# An antibody Fv against an ArsR-type protein

The target is an HTH arsR-type domain-containing protein from Gammaproteobacteria.

Target sequence: MENDERLDAVFFALSDKRRRLLLAELAAGPRSVSELATITGMKLSATSKHIALLEAGSLLFKTRHKREVYCHLNFDVWQEVTSYIAMHAKFWSGRIDELEAHLKDTGAR

Starting Fv, numbered sequentially along each chain: VH: QVQLVQSGGEVKKPGASVKVSCKASGYSFTRYQLSWVRQAPGQGLEWMGWIYPTRGVTNYEQKFQGRVTMTTDTSTGTAYMELRSLTSDDTAVYYCARVGGDPSSPSYRYITPVWGQGTTVTVSS VL: DIQLTQSPDSLAVSLGERATINCKSSQSLQGFLSGGSRLAWYQQKPGQPPKLLIYWASDRASGVPDRFSGSGSGTDFTLTISSLQAEDVAVYYCQQIYQYKWTFGGGTKVDIK

Predicted starting complex, target first:
């Protein structure tokens, strides 16, 4: 399975503010689907659809607890995604620093 | 300093229950899950399950489902593991362990677990 | 569920010689973006809790001597002690965590020959 397909699924999952709110709630600890629906003010069905998209991006996983399904933020995947983003941020920062140095050497600003 | 300090050893008869405590200090107790791991004499390490303290959400290894109950008291920073219907096969050292570093830390990329000192439970007639 | 199989069960090595311990996983332990494999190695001495030696297959934990190294990826992993010393007599475990679920290998006892 290609990294690009996995990244596409992640960025698609992150492209919606409701899904980002769900992830923010899960960063504070696991929540049931019904709790997430209540916290976000969404219908249970809409919440479940958004959870499925987050799960497709591997950004959360589910466990059973007392006959309920609980969602957990997948910190391992989240760390890999944030590292990927940070790597590219440092790449561009280095190129900008090189350009600034060049412009200062030539007097161009 | 991150520390996990466990309750003292216990001797139990078959059919009884045991409840082991694990007092955490030096970190934000509710931000990390705790795992329980046991080790029978001369045997390997056996994961029993984990608990997330904030909501008491648990996930038990299938072998222990129905016999184990993990709880926390967030006001004291203490985790508990209760194992019921003991047999001689449950004679072991029981460890609590916190996995990893602080998720908000720049060095989250590696895991440095913190283990309790272990609690010996002996099940004999 | 993921299974970890260690070999050998026990190993005797002369002081100063190389010790090699293998761990096989029933499933790939590669990270989500095909990064480093999520495998740890622990050392356990009698009466003590396990001590982390290696994480992510090859990264040494803080304070671990250079003679300990980890290698491998995917499903096949190796812990190497390049020059065995007396304090290295212990049981060694491989371990992985998947979605907070812990799996340990069966252990490898290392003794001095």
């Amino acid at each position: 399975m290609e990294n690009d397909e996995r990244l596409d699924a992640v960025f698609f999952a992150l492209s919606d503010k409701r899904r980002r709110l769900l992830l923010a709630e899960l960063a504070a600890g696991p929540r049931s689907v019904s709790e997430l629906a209540t916290i976000t003010g969404m219908k249970l069905s809409a919440t479940s659809k958004h959870i499925a998209l987050l799960e497709a991006g591997s950004l959360l996983f589910k466990t059973r607890h007392k006959r309920e399904v609980y969602c957990h933020l997948n910190f391992d995947v989240w760390q890999e995604v944030t590292s990927y983003i940070a790597m590219h941020a440092k790449f561009w920062s280095g190129r900008i620093d090189e350009l600034e140095a060049h412009l200062k050497d030539t007097g161009a600003r | 300093q991150v520390q996990l300090v466990q309750s003292g050893g216990e001797v139990k008869k078959p059919g009884a229950s045991v409840k082991v405590s694990c007092k955490a200090s030096g970190y934000s107790f509710t931000r990390y899950q705790l795992s329980w791991v046991r080790q029978a004499p001369g045997q390997g390490l056996e994961w029993m399950g984990w608990i997330y303290p904030t909501r008491g959400v648990t996930n038990y290894e299938q072998k222990f489902q129905g016999r184990v109950t993990m709880t926390t008291d967030t006001s004291t920073g203490t985790a508990y593991m209760e194992l019921r219907s003991l047999t001689s096969d449950d004679t072991a050292v029981y460890y609590c362990a916190r996995v990893g570093g602080d998720p908000s830390s720049p060095s989250y990329r590696y895991i440095t677990p913190v283990w309790g000192q272990g609690t010996t439970v002996t099940v004999s007639s | 569920d993921i299974q970890l199989t260690q070999s050998p069960d026990s190993l005797a090595v002369s002081l100063g010689e190389r010790a090699t311990i293998n761990c096989k996983s029933s499933q790939s332990l590669q990270g989500f973006l095909s990064g480093g494999s999520r495998l740890a190695w622990y050392q356990q001495k009698p009466g003590q809790p396990p001590k982390l030696l290696i994480y992510w297959a090859s990264d040494r934990a803080s304070g671990v001597p250079d003679r300990f190294s980890g290698s491998g990826s995917g499903t096949d992993f190796t812990l190497t002690i390049s020059s065995l010393q007396a304090e290295d007599v212990a049981v060694y475990y491989c371990q992985q965590i998947y979605q907070y679920k812990w799996t340990f290998g069966g252990g490898t006892k290392v003794d001095i020959k």

Every structure and binding effect described here is a computed prediction, not a measurement.

## The VL loops and VH CDR-H3

Trial 1. My prediction is that VL Leu33→Ile/Arg38→Tyr/Ile97→His strengthens binding. In CDR-L1, VL Ile33 keeps contact with target Leu7 and Glu80, exchanging Asn3 and Tyr84 for Arg6 and Val81. VL Tyr38 replaces salt bridges to target Asp76 and Glu80 with packing and hydrogen bonds to both, so this acidic patch apparently needs no positive partner here. VL His97, in CDR-L3, only grazes target Asp76. No swap can be credited alone, and all three pass into the parent, the design on which the next trial builds.

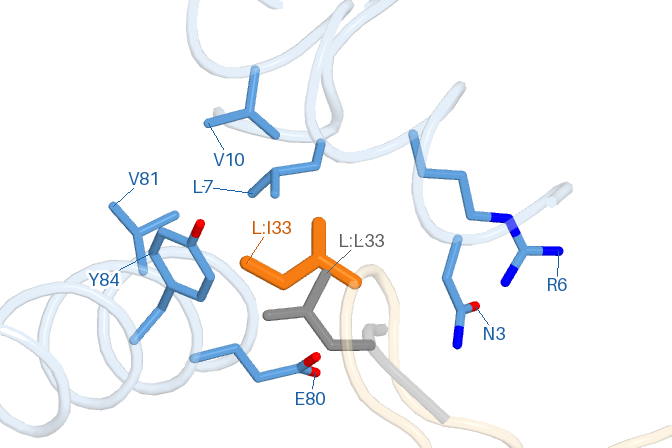
VL Leu33→Ile near target Leu7, Glu80 and Val81, with the old side chain gray, the new one orange and target residues blue. Here and below, any dashes link polar atoms that lie close in one sampled model; a bond that most other predictions lack is treated as absent in the text.

Trial 2. Where VH Pro103→Val/VL Phe32→Glu is made, predicted affinity falls sharply. In the parent, VH Pro103 rests on target Leu73 and Phe75, and VL Phe32 on target Ser58, Asp76, Val77 and Glu80. The variant cannot be placed reliably, but a carboxylate beside two acids plausibly replaces ring packing with repulsion.

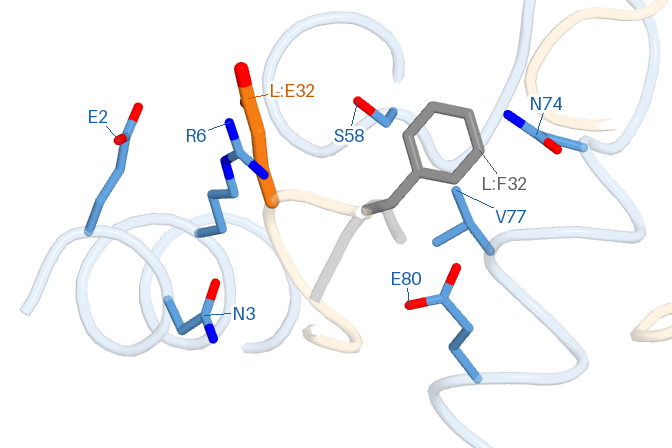
VL Phe32→Glu, laid onto the parent's pose, near target Ser58, Val77 and Glu80.

Trial 3. In the VH Pro103→Tyr/Arg109→Tyr variant, modelled recognition of the target is far poorer. VH Tyr103 reaches target Ala27 and Trp78 but leaves Phe75, while VH Tyr109 gains a backbone hydrogen bond to target Gln79. VH Trp50 loses target Thr63, suggesting that the bulkier CDR-H3 disturbs the fit elsewhere.

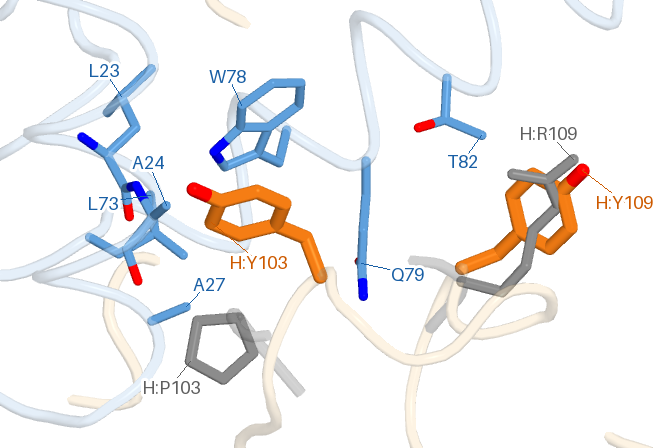
VH Pro103→Tyr/Arg109→Tyr near target Ala27, Trp78 and Gln79, with the parent laid onto the new pose.

## VH CDR-H2 and the CDR3 loops

Trial 4. The computed affinity of VH Trp50→Thr/Ser104→Val/Tyr108→Phe, set against the parent, comes out behind. VH Trp50 spans target Phe61, Thr63 and His72, whereas the small threonine holds none of them. VH Phe108, lacking the hydroxyl, loses the hydrogen bond to target Gln79 and moves to Thr82. VH position 104 makes no lasting contact either way, so the aromatic swaps are the likelier causes.

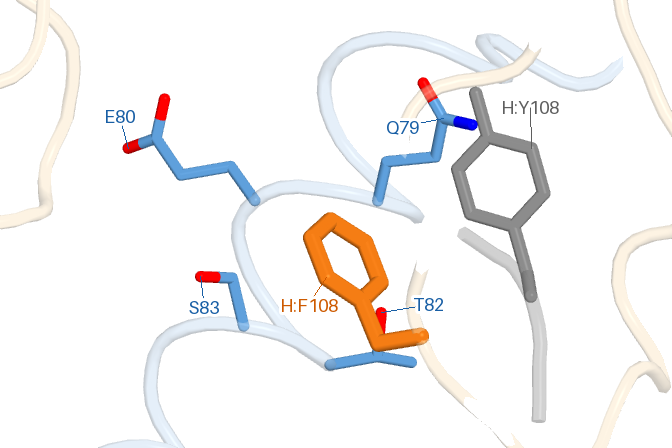
VH Tyr108→Phe near target Gln79 and Thr82, with the parent laid onto the new pose.

Trial 5. Assuming the binder acquires VH Thr58→Ser/VL Gln99→Pro, the complex is expected to be much less stable. VH Thr58 packs against and hydrogen-bonds to target His65. VL Gln99 bonds to the backbone of target Leu73 and Phe75, and through its own backbone to Asp76. No dependable structure emerges, but proline, with neither a side-chain amide nor a backbone NH, probably breaks that network.

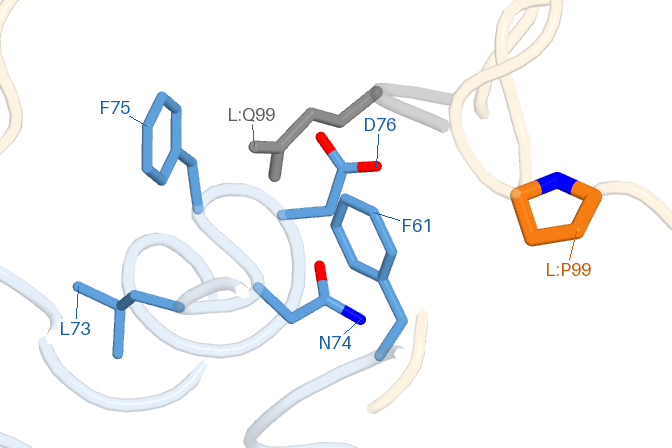
VL Gln99→Pro, laid onto the parent's pose, near target Leu73, Phe75 and Asp76.

Trial 6. I expect that VH Thr58→Asp/Tyr110→Arg weakens binding. VH Asp58 retains a hydrogen bond to target His65 but loses the packing and backbone bond, and VH Val57 also leaves that histidine. VH Arg110 gains a salt bridge to target Asp76, which seemingly cannot compensate.

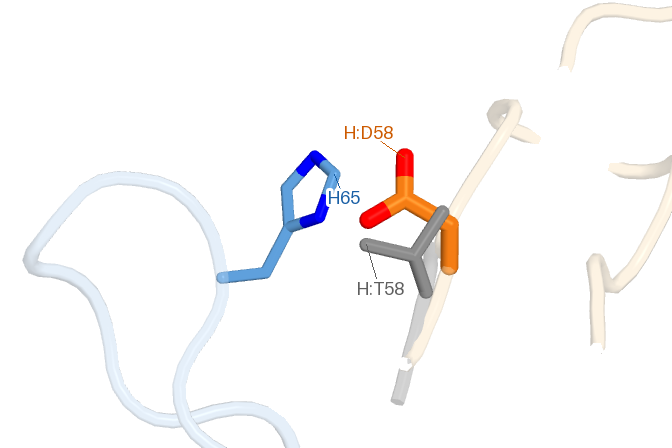
VH Thr58→Asp beside target His65.

Trial 7. With VH Thr54→Tyr/Arg55→Tyr in place, modelled affinity drops steeply. In the parent, VH Thr54 skims target Ala28 to Pro30, and VH Arg55 pairs with target Glu35 despite the like charge of nearby Arg31. The variant's placement is uncertain; crowding by two rings and loss of the salt bridge are both possible causes.

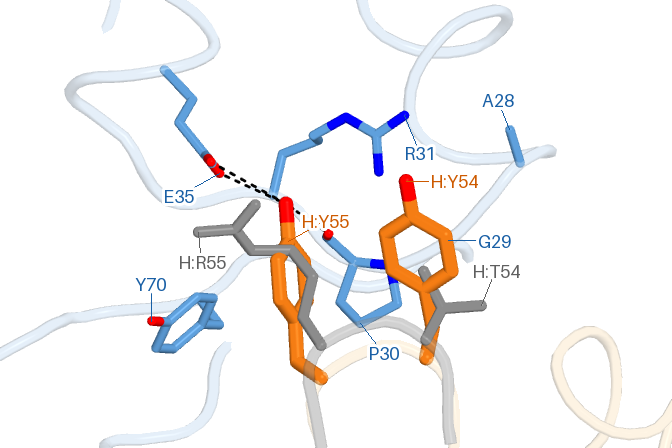
VH Thr54→Tyr/Arg55→Tyr near target Pro30, Arg31 and Glu35.

## VL CDR-L1 and CDR-L3

Trial 8. In the VH Arg31→Gln/VL Ile33→Leu/VL Gln99→Lys variant, predicted recognition is poorer. VH position 31 hardly participates, and the restored VL Leu33 still lies against target Leu7, Glu80 and Val81. VL Lys99 keeps target Phe61 but none of glutamine's hydrogen bonds, making it the main suspect.

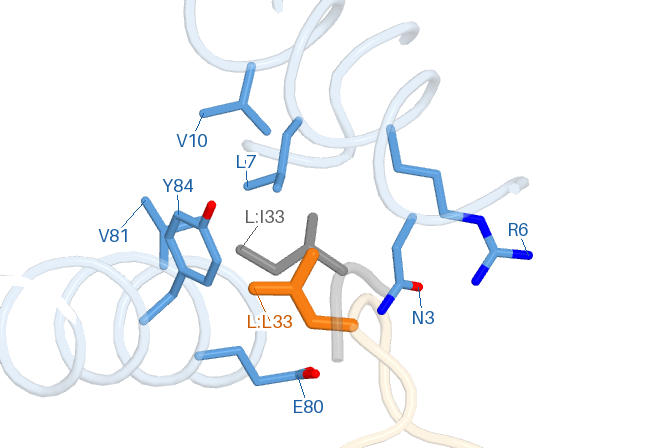
VL Ile33→Leu near target Asn3, Leu7 and Val81.

Trial 9. The expected affinity of VL Ile33→Ala/Tyr98→Phe comes out far behind the parent's. There is no trustworthy model of this complex. Since VL Tyr98 only brushes target Asp76, the likelier cause is that alanine is too short to fill isoleucine's place against target Leu7 and Val81.

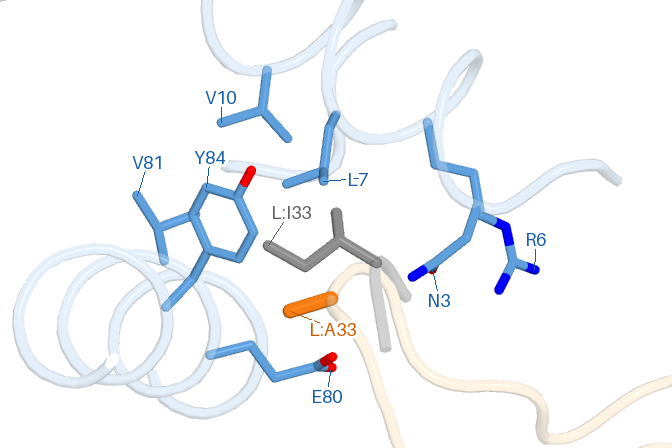
VL Ile33→Ala near target Leu7, Glu80 and Val81.

## The VH loops around target Pro30, His65 and Phe75

Trial 10. If the binder takes on VH Val57→Ile/Gly101→Tyr, the complex is predicted to be more stable. VH Ile57 meets the same target residues as valine, Pro30, His65 and Tyr70, with a larger hydrophobic side chain. VH Tyr101 packs against target Phe75, which glycine scarcely reached. VH Gly56 and Pro106 gain backbone hydrogen bonds to target His65 and Trp78, respectively. Either swap may improve the fit, and both enter the parent.

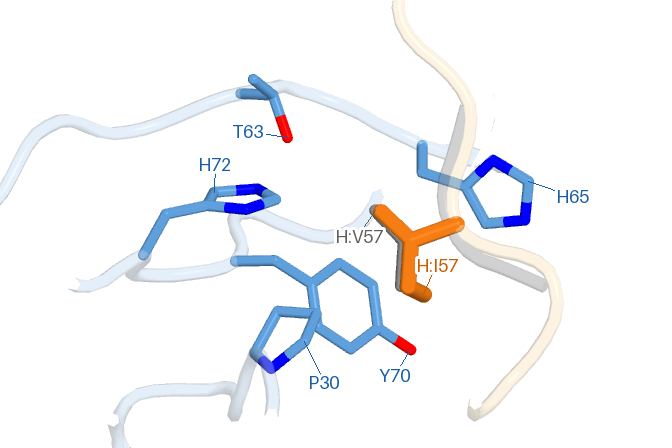
VH Val57→Ile near target Pro30, His65 and Tyr70.

Trial 11. My prediction is that VH Thr54→Val/Asn59→Gln weakens binding. VH position 54 has no persistent contact before or after, while the longer VH Gln59 largely loses asparagine's packing against target Thr63. VH Trp50 also leaves target Phe61, and VL Gln99 loses its bonds to target Leu73 and Phe75, suggesting a shift felt by both chains.

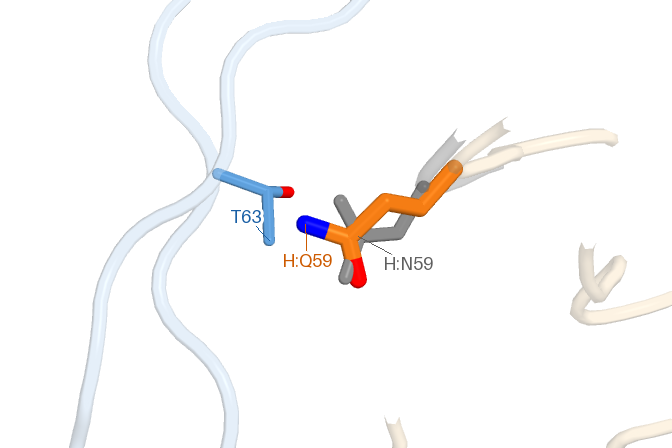
VH Asn59→Gln beside target Thr63.

Trial 12. Where VH Tyr52→Leu/Tyr101→Phe is made, computed affinity plunges. VH Leu52 keeps target Pro30 but loses Gly29. VH Phe101 still meets target Phe75 and adds Gln79, yet the backbone bonds from VH Gly56 and Pro106 disappear. Altered loop positioning may matter more than the direct contacts.

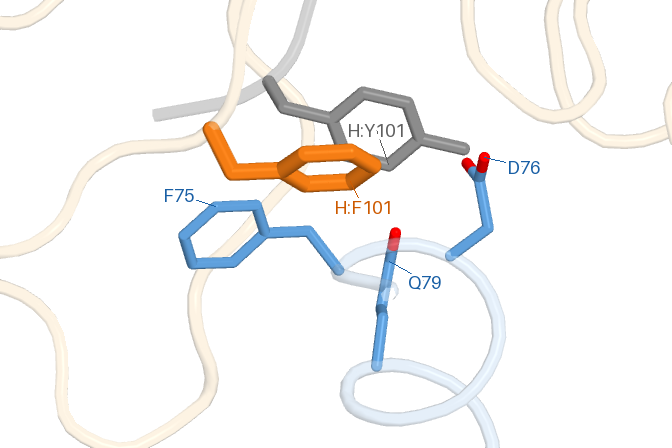
VH Tyr101→Phe near target Phe75 and Gln79.

Trial 13. In the VH Gly56→Leu/Thr58→Lys/Tyr108→Phe variant, predicted recognition is much poorer. VH positions 56 and 58 lose their hydrogen bonds to target His65, and VH Trp50 loses target Phe61 and Thr63. VH Phe108 keeps its hydrophobic partners and adds target Ala27, so the bulkier CDR-H2 is probably responsible.

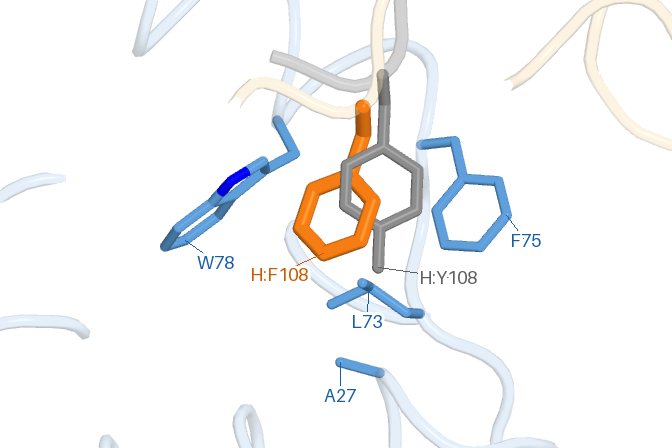
VH Tyr108→Phe near target Ala27, Leu73, Phe75 and Trp78.

Trial 14. The modelled affinity of VH Tyr52→Ala/VL Tyr98→His, set against the parent, comes out ahead, and both swaps are kept. VH Ala52 retains target Pro30 and loses Gly29, while VL His98 grazes target Asp76 as tyrosine did. These contacts do not explain the gain. They do suggest that losing target Gly29 is not enough to account for trial 12.

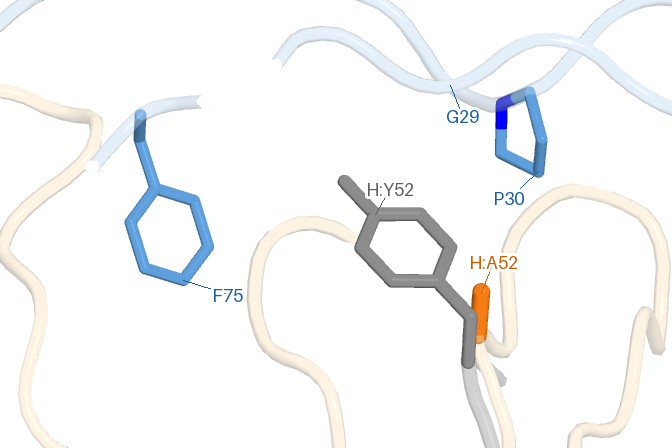
VH Tyr52→Ala near target Gly29 and Pro30.

## The whole interface

The best design combines trials 1, 10 and 14 and is predicted to bind far better than the starting Fv, with a confidently modelled interface.

Final sequence: VH: QVQLVQSGGEVKKPGASVKVSCKASGYSFTRYQLSWVRQAPGQGLEWMGWIAPTRGITNYEQKFQGRVTMTTDTSTGTAYMELRSLTSDDTAVYYCARVGYDPSSPSYRYITPVWGQGTTVTVSS VL: DIQLTQSPDSLAVSLGERATINCKSSQSLQGFISGGSYLAWYQQKPGQPPKLLIYWASDRASGVPDRFSGSGSGTDFTLTISSLQAEDVAVYYCQQHHQYKWTFGGGTKVDIK

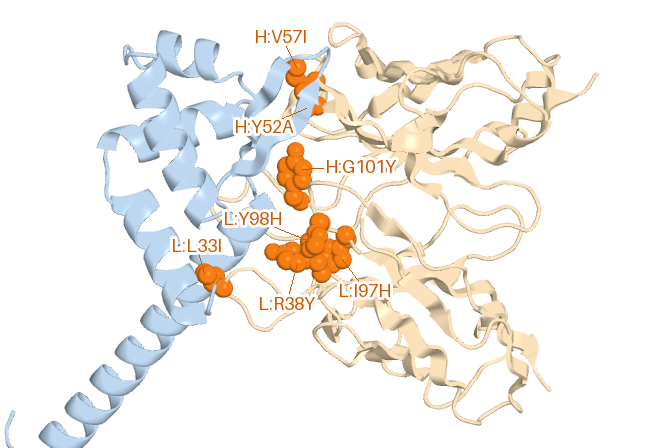
The final complex, with the target pale blue, the binder pale orange and side chains that differ from the start as orange spheres.

Because swaps always come in groups, preferences at single positions are inferences. Against the target's helices, the predictions favor an aromatic ring at VL 32, a sizeable aliphatic residue at VL 33 and tyrosine at VL 38. Around target Leu73 to Trp78, they favor the hydrogen-bonding amide of VL Gln99 and tyrosines at VH 101 and 108. On the target's strands, they favor the broad ring of VH Trp50, a branched hydrophobe at VH 57, and VH Gly56 and Thr58 for bonding to target His65. VH 52 can be small.

The predictions argue against an acid at VL 32, shrinking VL 33 or VH 50, and adding bulk at VH 54, 56, 58 or 103. They consistently favor preserving the hydrogen bonds to target His65 and to the backbone of target Leu73 and Phe75, even over new contacts gained elsewhere.